User: How does this starting design, an 82-residue minibinder, sit on a thioredoxin-dependent peroxiredoxin from Micrococcales?

Target: MAQLEVGQQAPEFTLKNQHGDAVSLSDLRGSKVVLWFYPEAMTSACRSQACDFRDSFGPLEAAGYTVVGVSRDSVEKLASAAETDGLQYTLLSDPDHEVHEQYATWGEKSMYGRTVIGVKRSTFVLDEHGVITHTFYNTKAKGHLAMLNKRLAFGE

Starting binder: QSEEEKLRKILKNVLEFFKKIGDEKNFNEMKEVLEDYDLNGYRAIVKITLEFLKEQAEKADEKMRKIYEKQIKKLKELIKNQ

The two are predicted to dock like this:
């Protein structure tokens, strides 16, 4: 799948959240959205990043953003992650990686001159109409929230 | 030790091997694996690392073949001691 571009309408989806409820991207109109794709809940890197989003949630919300995380984990695993780390924002389950593919976050990584297929850690920022204002493909978990803060000016 | 910790230890050993032999490209790629992959990614990379080292040993002159073969043996031992 081709990478998404700034100015594009974000691809529509409906996924179950950590409570088993269906959430459509269109339900989030009226808020800016930080849409974050990550490989696997409760691994050390992903847990660290999820907790960074938790700690930045107040500043992000004050700046008009909501946070939505997307991974291939089951609804049950996402519920456990949210409970364990006190995650108050939405976590969405894409076990078949269909939404990952729509966002070009499932694809090729390189190792030894070979192609390895997997989740590419990525973040998208959407305006109140669901239009992409920023794309960050192949991000690192460490330092990501600090980089976002500089780009979006939500913390001081 | 968790599976993540065991796999990371194996991959760190491989990272140090690439540093030792001066393989900057694979050293840098392995750094990215350790920093940014998930558990399933670690499993996949351990598997293809063994395959890669075997291929390099087959292509190498005798001196480098012995070096790769020593690392292959070390890697197999680390995997089995899980």

Advisor: Every structure and outcome here is computed, and none is measured. The binder's three helices gather around target M111 and Y112. Binder F18, N26, I48, T49 and F52 surround Y112, while E29, M30, I45 and I48 meet M111. Elsewhere, binder E4 hydrogen-bonds to target S44, and binder E35 and E55 form salt bridges with target K140 and R114, respectively.

User: Neither E24 in binder helix 2 nor G41 in helix 3 keeps a steady contact with the target. With E24Y+G41W, would the binder hold on more firmly?

Advisor: Yes, more firmly, by prediction, and this mutant becomes the parent. W41 lies against target K109 and V116, while Y24 makes no lasting contact. Binder D36 gains a salt bridge to target K109 and a backbone hydrogen bond to R121, and binder Y37 shifts from K109 to target A45. The indole plausibly covers surface that glycine leaves bare, though the substitutions aren't separated.

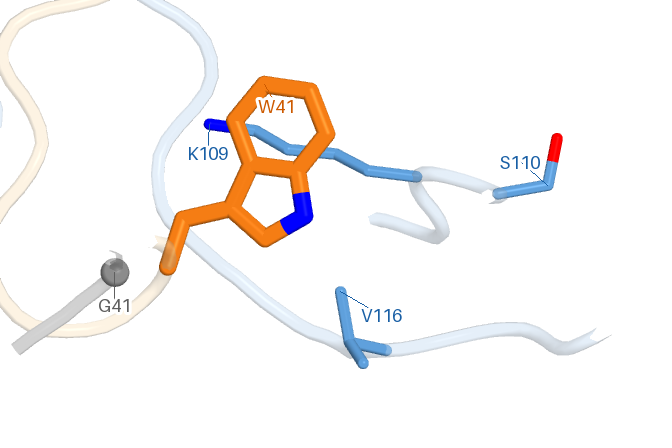
G41W beside target K109, S110 and V116, with the old residue gray, the new one orange and the target's residues blue. Each close-up shows one of several predicted models, with close polar atoms joined by dashes; the text goes by what most predictions agree on, which may be fewer bonds.

User: Binder W41 now touches target K109 and V116, and I48 in helix 3 touches target Y112 and R114. Would swapping the parent for W41D+I48F improve our hit?

Advisor: No, it is a large predicted setback. D41 forms a salt bridge with K109 and F48 reaches V116, but binder R43 loses its salt bridge to target E40, and binder A44 leaves V116. The new ion pair may be a poor trade for the indole, or F48 may crowd the site.

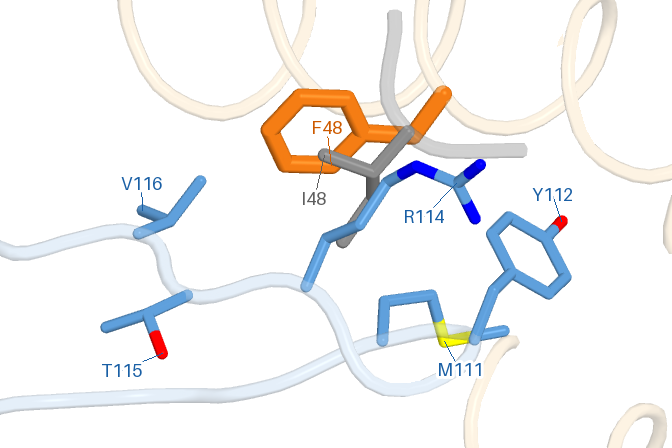
I48F with target M111, Y112, R114 and V116.

User: V14 in binder helix 1 only grazes target Y112, and I48 rests against Y112 and R114. What does V14L+I48L do to complex formation?

Advisor: Complex formation is predicted to be favoured, and both substitutions carry forward. L48 keeps the same partners, L14 has no steady target contact, and binder Y37 gains target K142. Leucine suits helices better than β-branched valine or isoleucine, so either change may steady the fold.

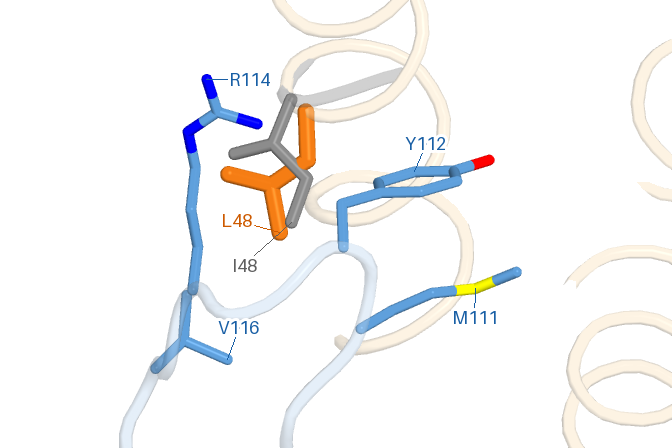
I48L with target M111, Y112, R114 and V116.

User: I45 in binder helix 3 leans on target M111. If I introduce I45T, what happens to binding?

Advisor: Predicted binding increases, so T45 joins the parent. The threonine has no steady target contact, so the contacts don't explain the gain. Perhaps a smaller side chain gives M111 room to settle.

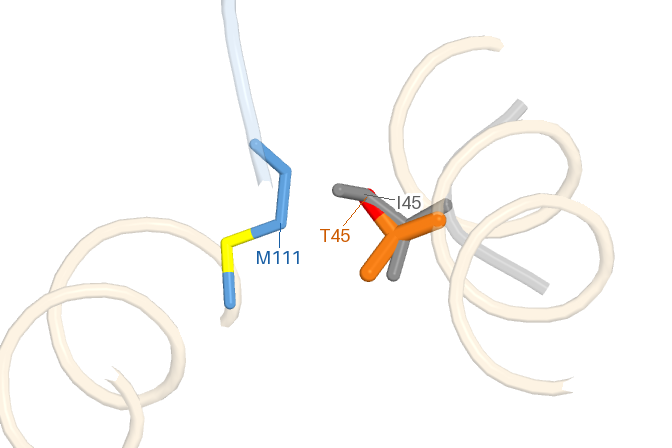
I45T beside target M111.

User: M30 in binder helix 2 also lies against target M111. Would M30F give a firmer hold?

Advisor: No, the predicted hold is weaker, and M30 stays. F30 still meets M111, but binder F18 loses target Y112. A rigid ring may disturb neighbours that flexible methionine accommodates.

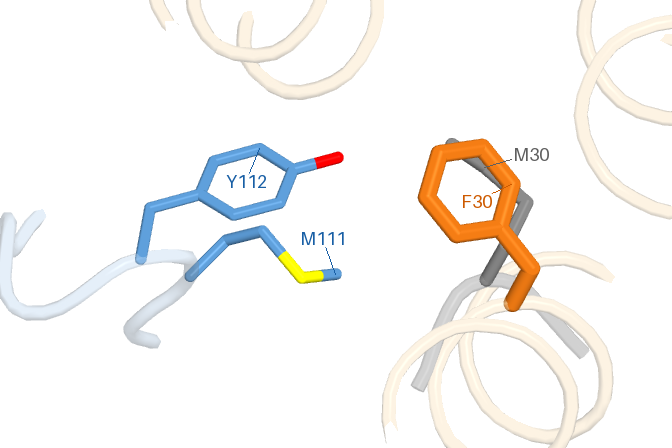
M30F with target M111 and Y112.

User: Y37, in a binder loop, touches target A45, A141 and K142, and its backbone hydrogen-bonds to target R121. Would Y37L be an improvement?

Advisor: No, the prediction is a major setback. L37 keeps A45 and the backbone bond but loses A141 and K142, and binder D36 loses its salt bridge to R121. Leucine seems too short to span the patch that tyrosine covers.

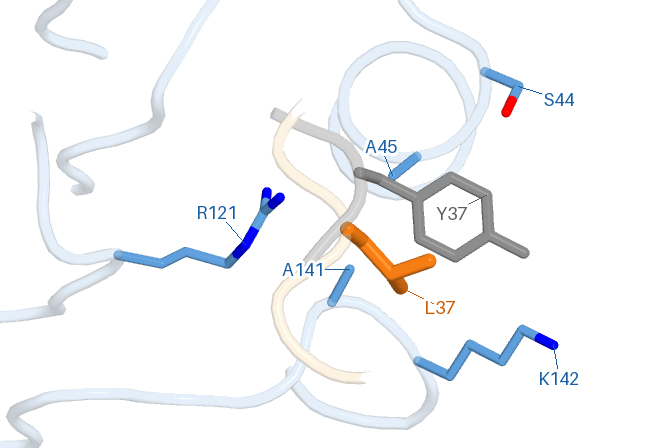
Y37L with target A45, R121, A141 and K142.

User: The parent keeps Y37 on that patch, and its W41 now covers target K109, S110, M111 and V116. How does Y37E+W41D affect complex formation?

Advisor: It is predicted to be strongly disfavoured. The mutant has no reliable placement on the target, so no new contacts can be read. Acids might seem suited to the nearby lysines and arginine, but losing both rings probably removes too much packing.

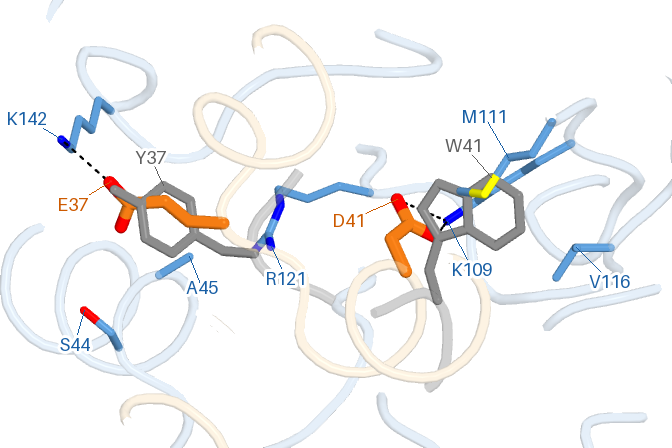
Y37E+W41D with target A45, K109, M111, V116, R121 and K142.

User: E29 in binder helix 2 rests against target M111. What happens to binding with E29I?

Advisor: Predicted binding drops sharply. I29 still touches M111, and binder T45 gains that contact while M30 loses it. The branched side chain may shift the packing around M111, though this modest rearrangement hardly explains so large a drop.

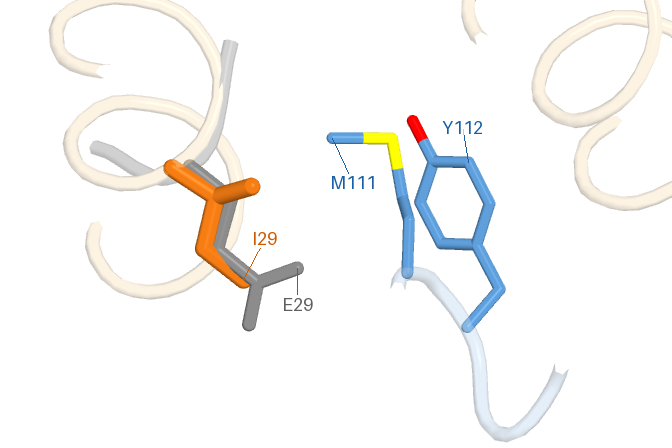
E29I with target M111 and Y112.

User: Binder M30 meets target M111, and L48 meets target Y112 and R114. Would M30W+L48E grip more firmly?

Advisor: No, the predicted grip is far weaker, and the docking is too uncertain to give contacts. Tryptophan may overfill the space by M111, and glutamate puts a charge into a largely nonpolar cluster. Either could be responsible.

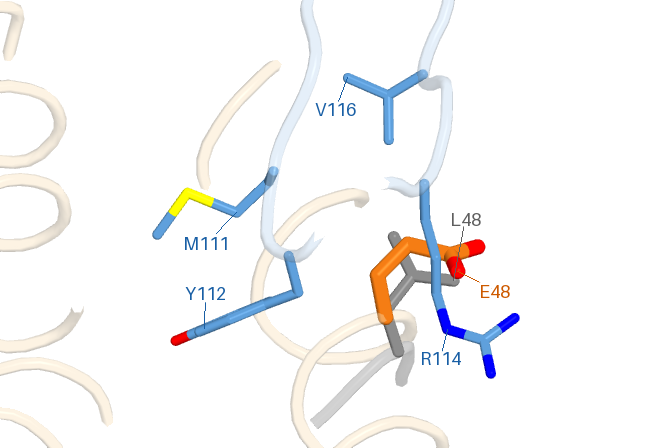
L48E with target M111, Y112, R114 and V116.

User: Take W41D alone, replacing the indole that spans target K109, S110, M111 and V116. Does that improve on the parent?

Advisor: No, it is a severe predicted setback, with no dependable binding arrangement. This isolates position 41, where the substitution is damaging by itself. The site appears to need broad packing more than a charge partner for K109.

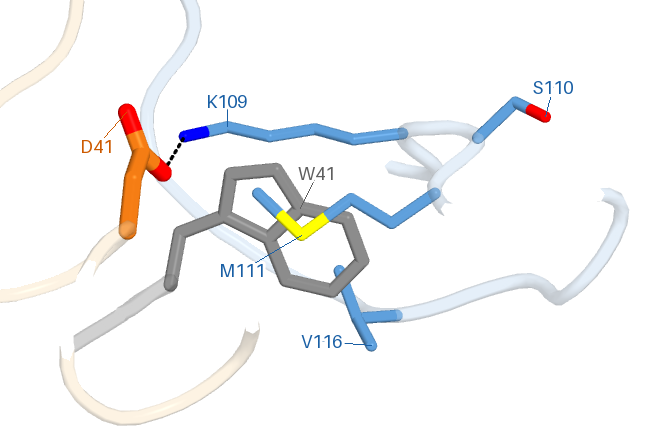
W41D with target K109, S110, M111 and V116.

User: F18 in binder helix 1 sits against target Y112. What would F18Q do to complex formation?

Advisor: The complex is predicted to be disfavoured. Q18 hydrogen-bonds to Y112 and binder N26 gains target M111, but binder L48 loses Y112. The polar bond apparently doesn't make up for a looser nonpolar enclosure of the tyrosine.

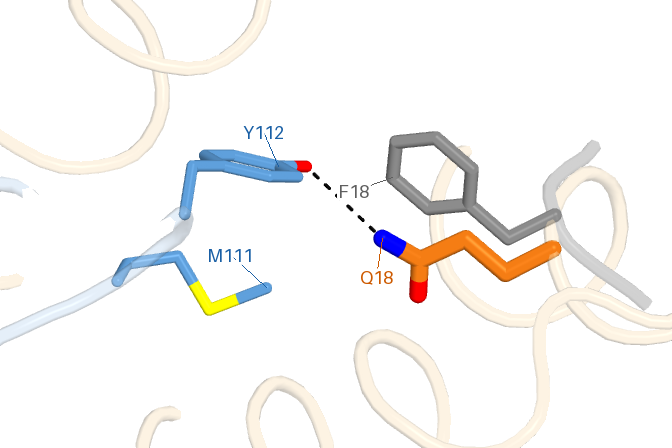
F18Q with target M111 and Y112.

User: F52 in binder helix 3 also flanks target Y112. If I introduce F52A, how does binding respond?

Advisor: Binding is predicted to fall steeply. A52 touches Y112 and R114, binder V33 and T45 reach target M111, and binder E29 hydrogen-bonds to the Y112 backbone. However, binder L48 loses Y112. The surroundings seem to rearrange without replacing the missing ring, so a longer set of contacts need not mean a better fit.

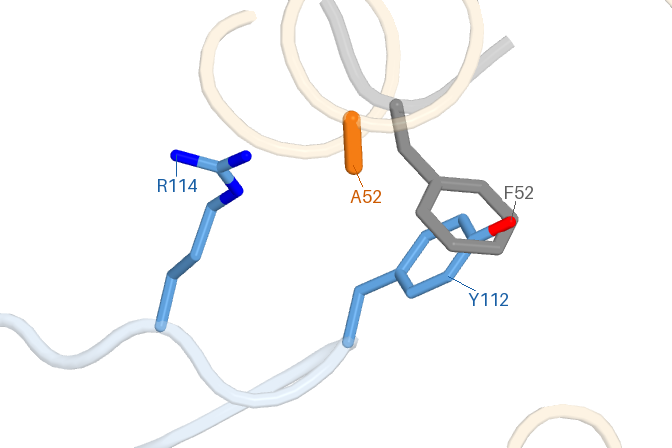
F52A with target Y112 and R114.

User: L39 in binder helix 3 touches target E40 and T43, and W41 covers target K109, S110, M111 and V116. Would L39A+W41F hold more tightly?

Advisor: No, much less tightly, as modelled. A39 has no steady contact, and F41 keeps only K109 and V116. Binder E29 and E32 gain salt bridges to K109, but E29 and M30 leave M111, and binder E4 loses a hydrogen bond to target S44. Trimming both side chains probably lets the binder shift, though their shares are unknown.

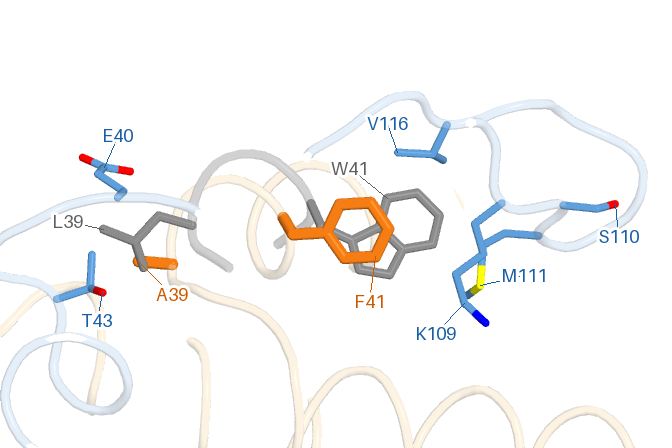
L39A+W41F with target E40, T43, K109, M111 and V116.

User: Binder L48 contacts target Y112 and R114, and F52 contacts Y112. Would L48I+F52E make a better hit?

Advisor: No, it is a predicted setback. I48 keeps the same partners, and E52 touches Y112 while forming a salt bridge with R114. The loss is milder than with F52A, perhaps because glutamate's length and charge partly compensate, but the return to isoleucine clouds the comparison.

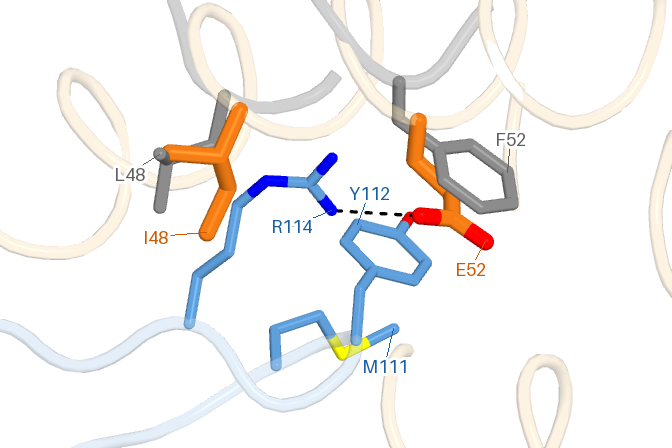
L48I+F52E with target M111, Y112 and R114.

User: E35 in binder helix 2 just brushes target A141, while Y37 spans target A45, A141 and K142 and bonds to R121 through its backbone. What does E35Y+Y37H mean for complex formation?

Advisor: It is predicted to be disfavoured. Y35 finds no steady partner. H37 keeps A45 and the backbone bond but loses A141 and K142, and binder D36 loses its salt bridge to R121. Those losses mirror Y37L, suggesting that tyrosine's reach matters, although E35Y may contribute.

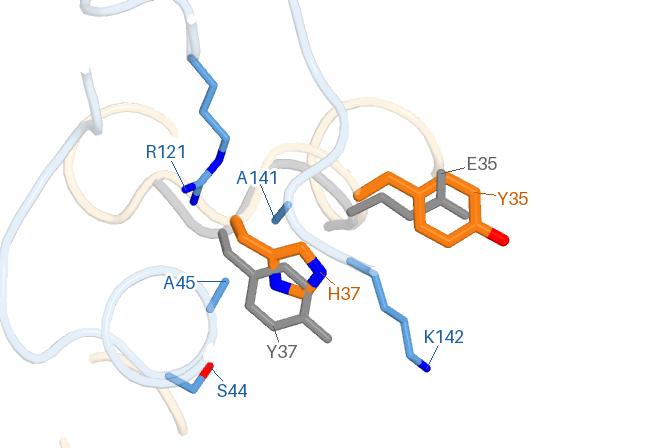
E35Y+Y37H with target A45, R121, A141 and K142.

User: In binder helix 3, N40 lightly touches target E40, and T49 both contacts and hydrogen-bonds to target Y112. What happens to binding with N40H+T49E?

Advisor: Predicted binding decreases greatly, and no trustworthy orientation emerges. Swapping a compact hydroxyl-bearing residue for a longer, charged one beside Y112 is a plausible cause, but N40H can't be excluded.

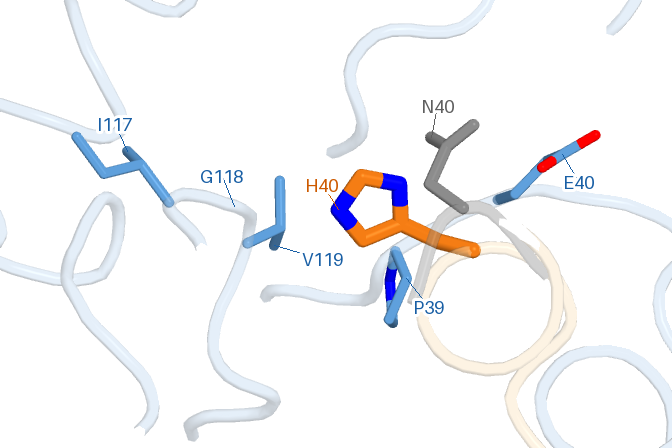
N40H with target P39, E40, I117, G118 and V119.

User: Binder F18 lies against target Y112, and L39 against target E40 and T43. Would F18W+L39E bind more firmly?

Advisor: No, far less firmly in the prediction. W18 touches and hydrogen-bonds to Y112, but E39 only skims target E40. Binder D36 loses its salt bridge to target K109, and both D36 and Y37 lose their backbone bonds to R121. Repulsion between the glutamates may dislodge that loop, though the bulkier W18 could also shift the binder.

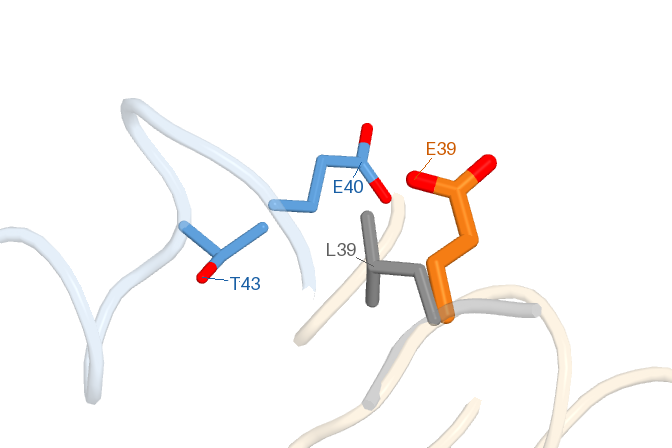
L39E with target E40 and T43.

User: Which design comes out best overall?

Advisor: The parent carrying V14L+E24Y+G41W+I45T+I48L, which is predicted to bind far better than the start and has a confidently modelled interface.

Its sequence: QSEEEKLRKILKNLLEFFKKIGDYKNFNEMKEVLEDYDLNWYRATVKLTLEFLKEQAEKADEKMRKIYEKQIKKLKELIKNQ

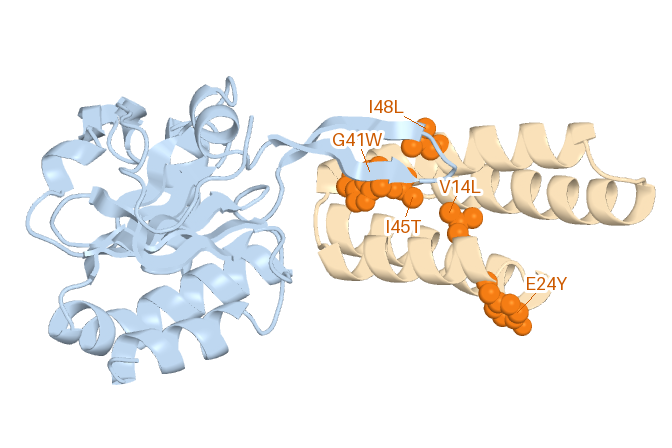
The final complex, with the target pale blue, the binder pale orange and the side chains that differ from the start as orange spheres.

User: So what does this target want from a binder?

Advisor: The predictions favour a snug, mostly nonpolar enclosure for target M111 and Y112. Binder F18, L48 and F52 surround the tyrosine, with T49 adding a hydrogen bond. Flexible E29 and M30 suit M111, and position 45 does better with threonine than isoleucine.

They also favour two large aromatics on the binder: W41 across target K109, S110, M111 and V116, and Y37 reaching from target A45 to A141 and K142. Nearby, binder L39 supplies nonpolar contact with target E40 and T43, though it is only changed alongside other positions.

Polar contacts complete the modelled interface. Binder D36 pairs with target K109 and R121, D38 with K109 and E55 with R114, while binder E4 hydrogen-bonds to target S44.

The predictions argue against shrinking the aromatics at 18, 37, 41 and 52, and against a ring at 30 or isoleucine at 29. Paired substitutions also cast doubt on acids at 39, 48 and 49. Wherever a mutant trades one of those aromatics for a new salt bridge or hydrogen bond, predicted binding falls.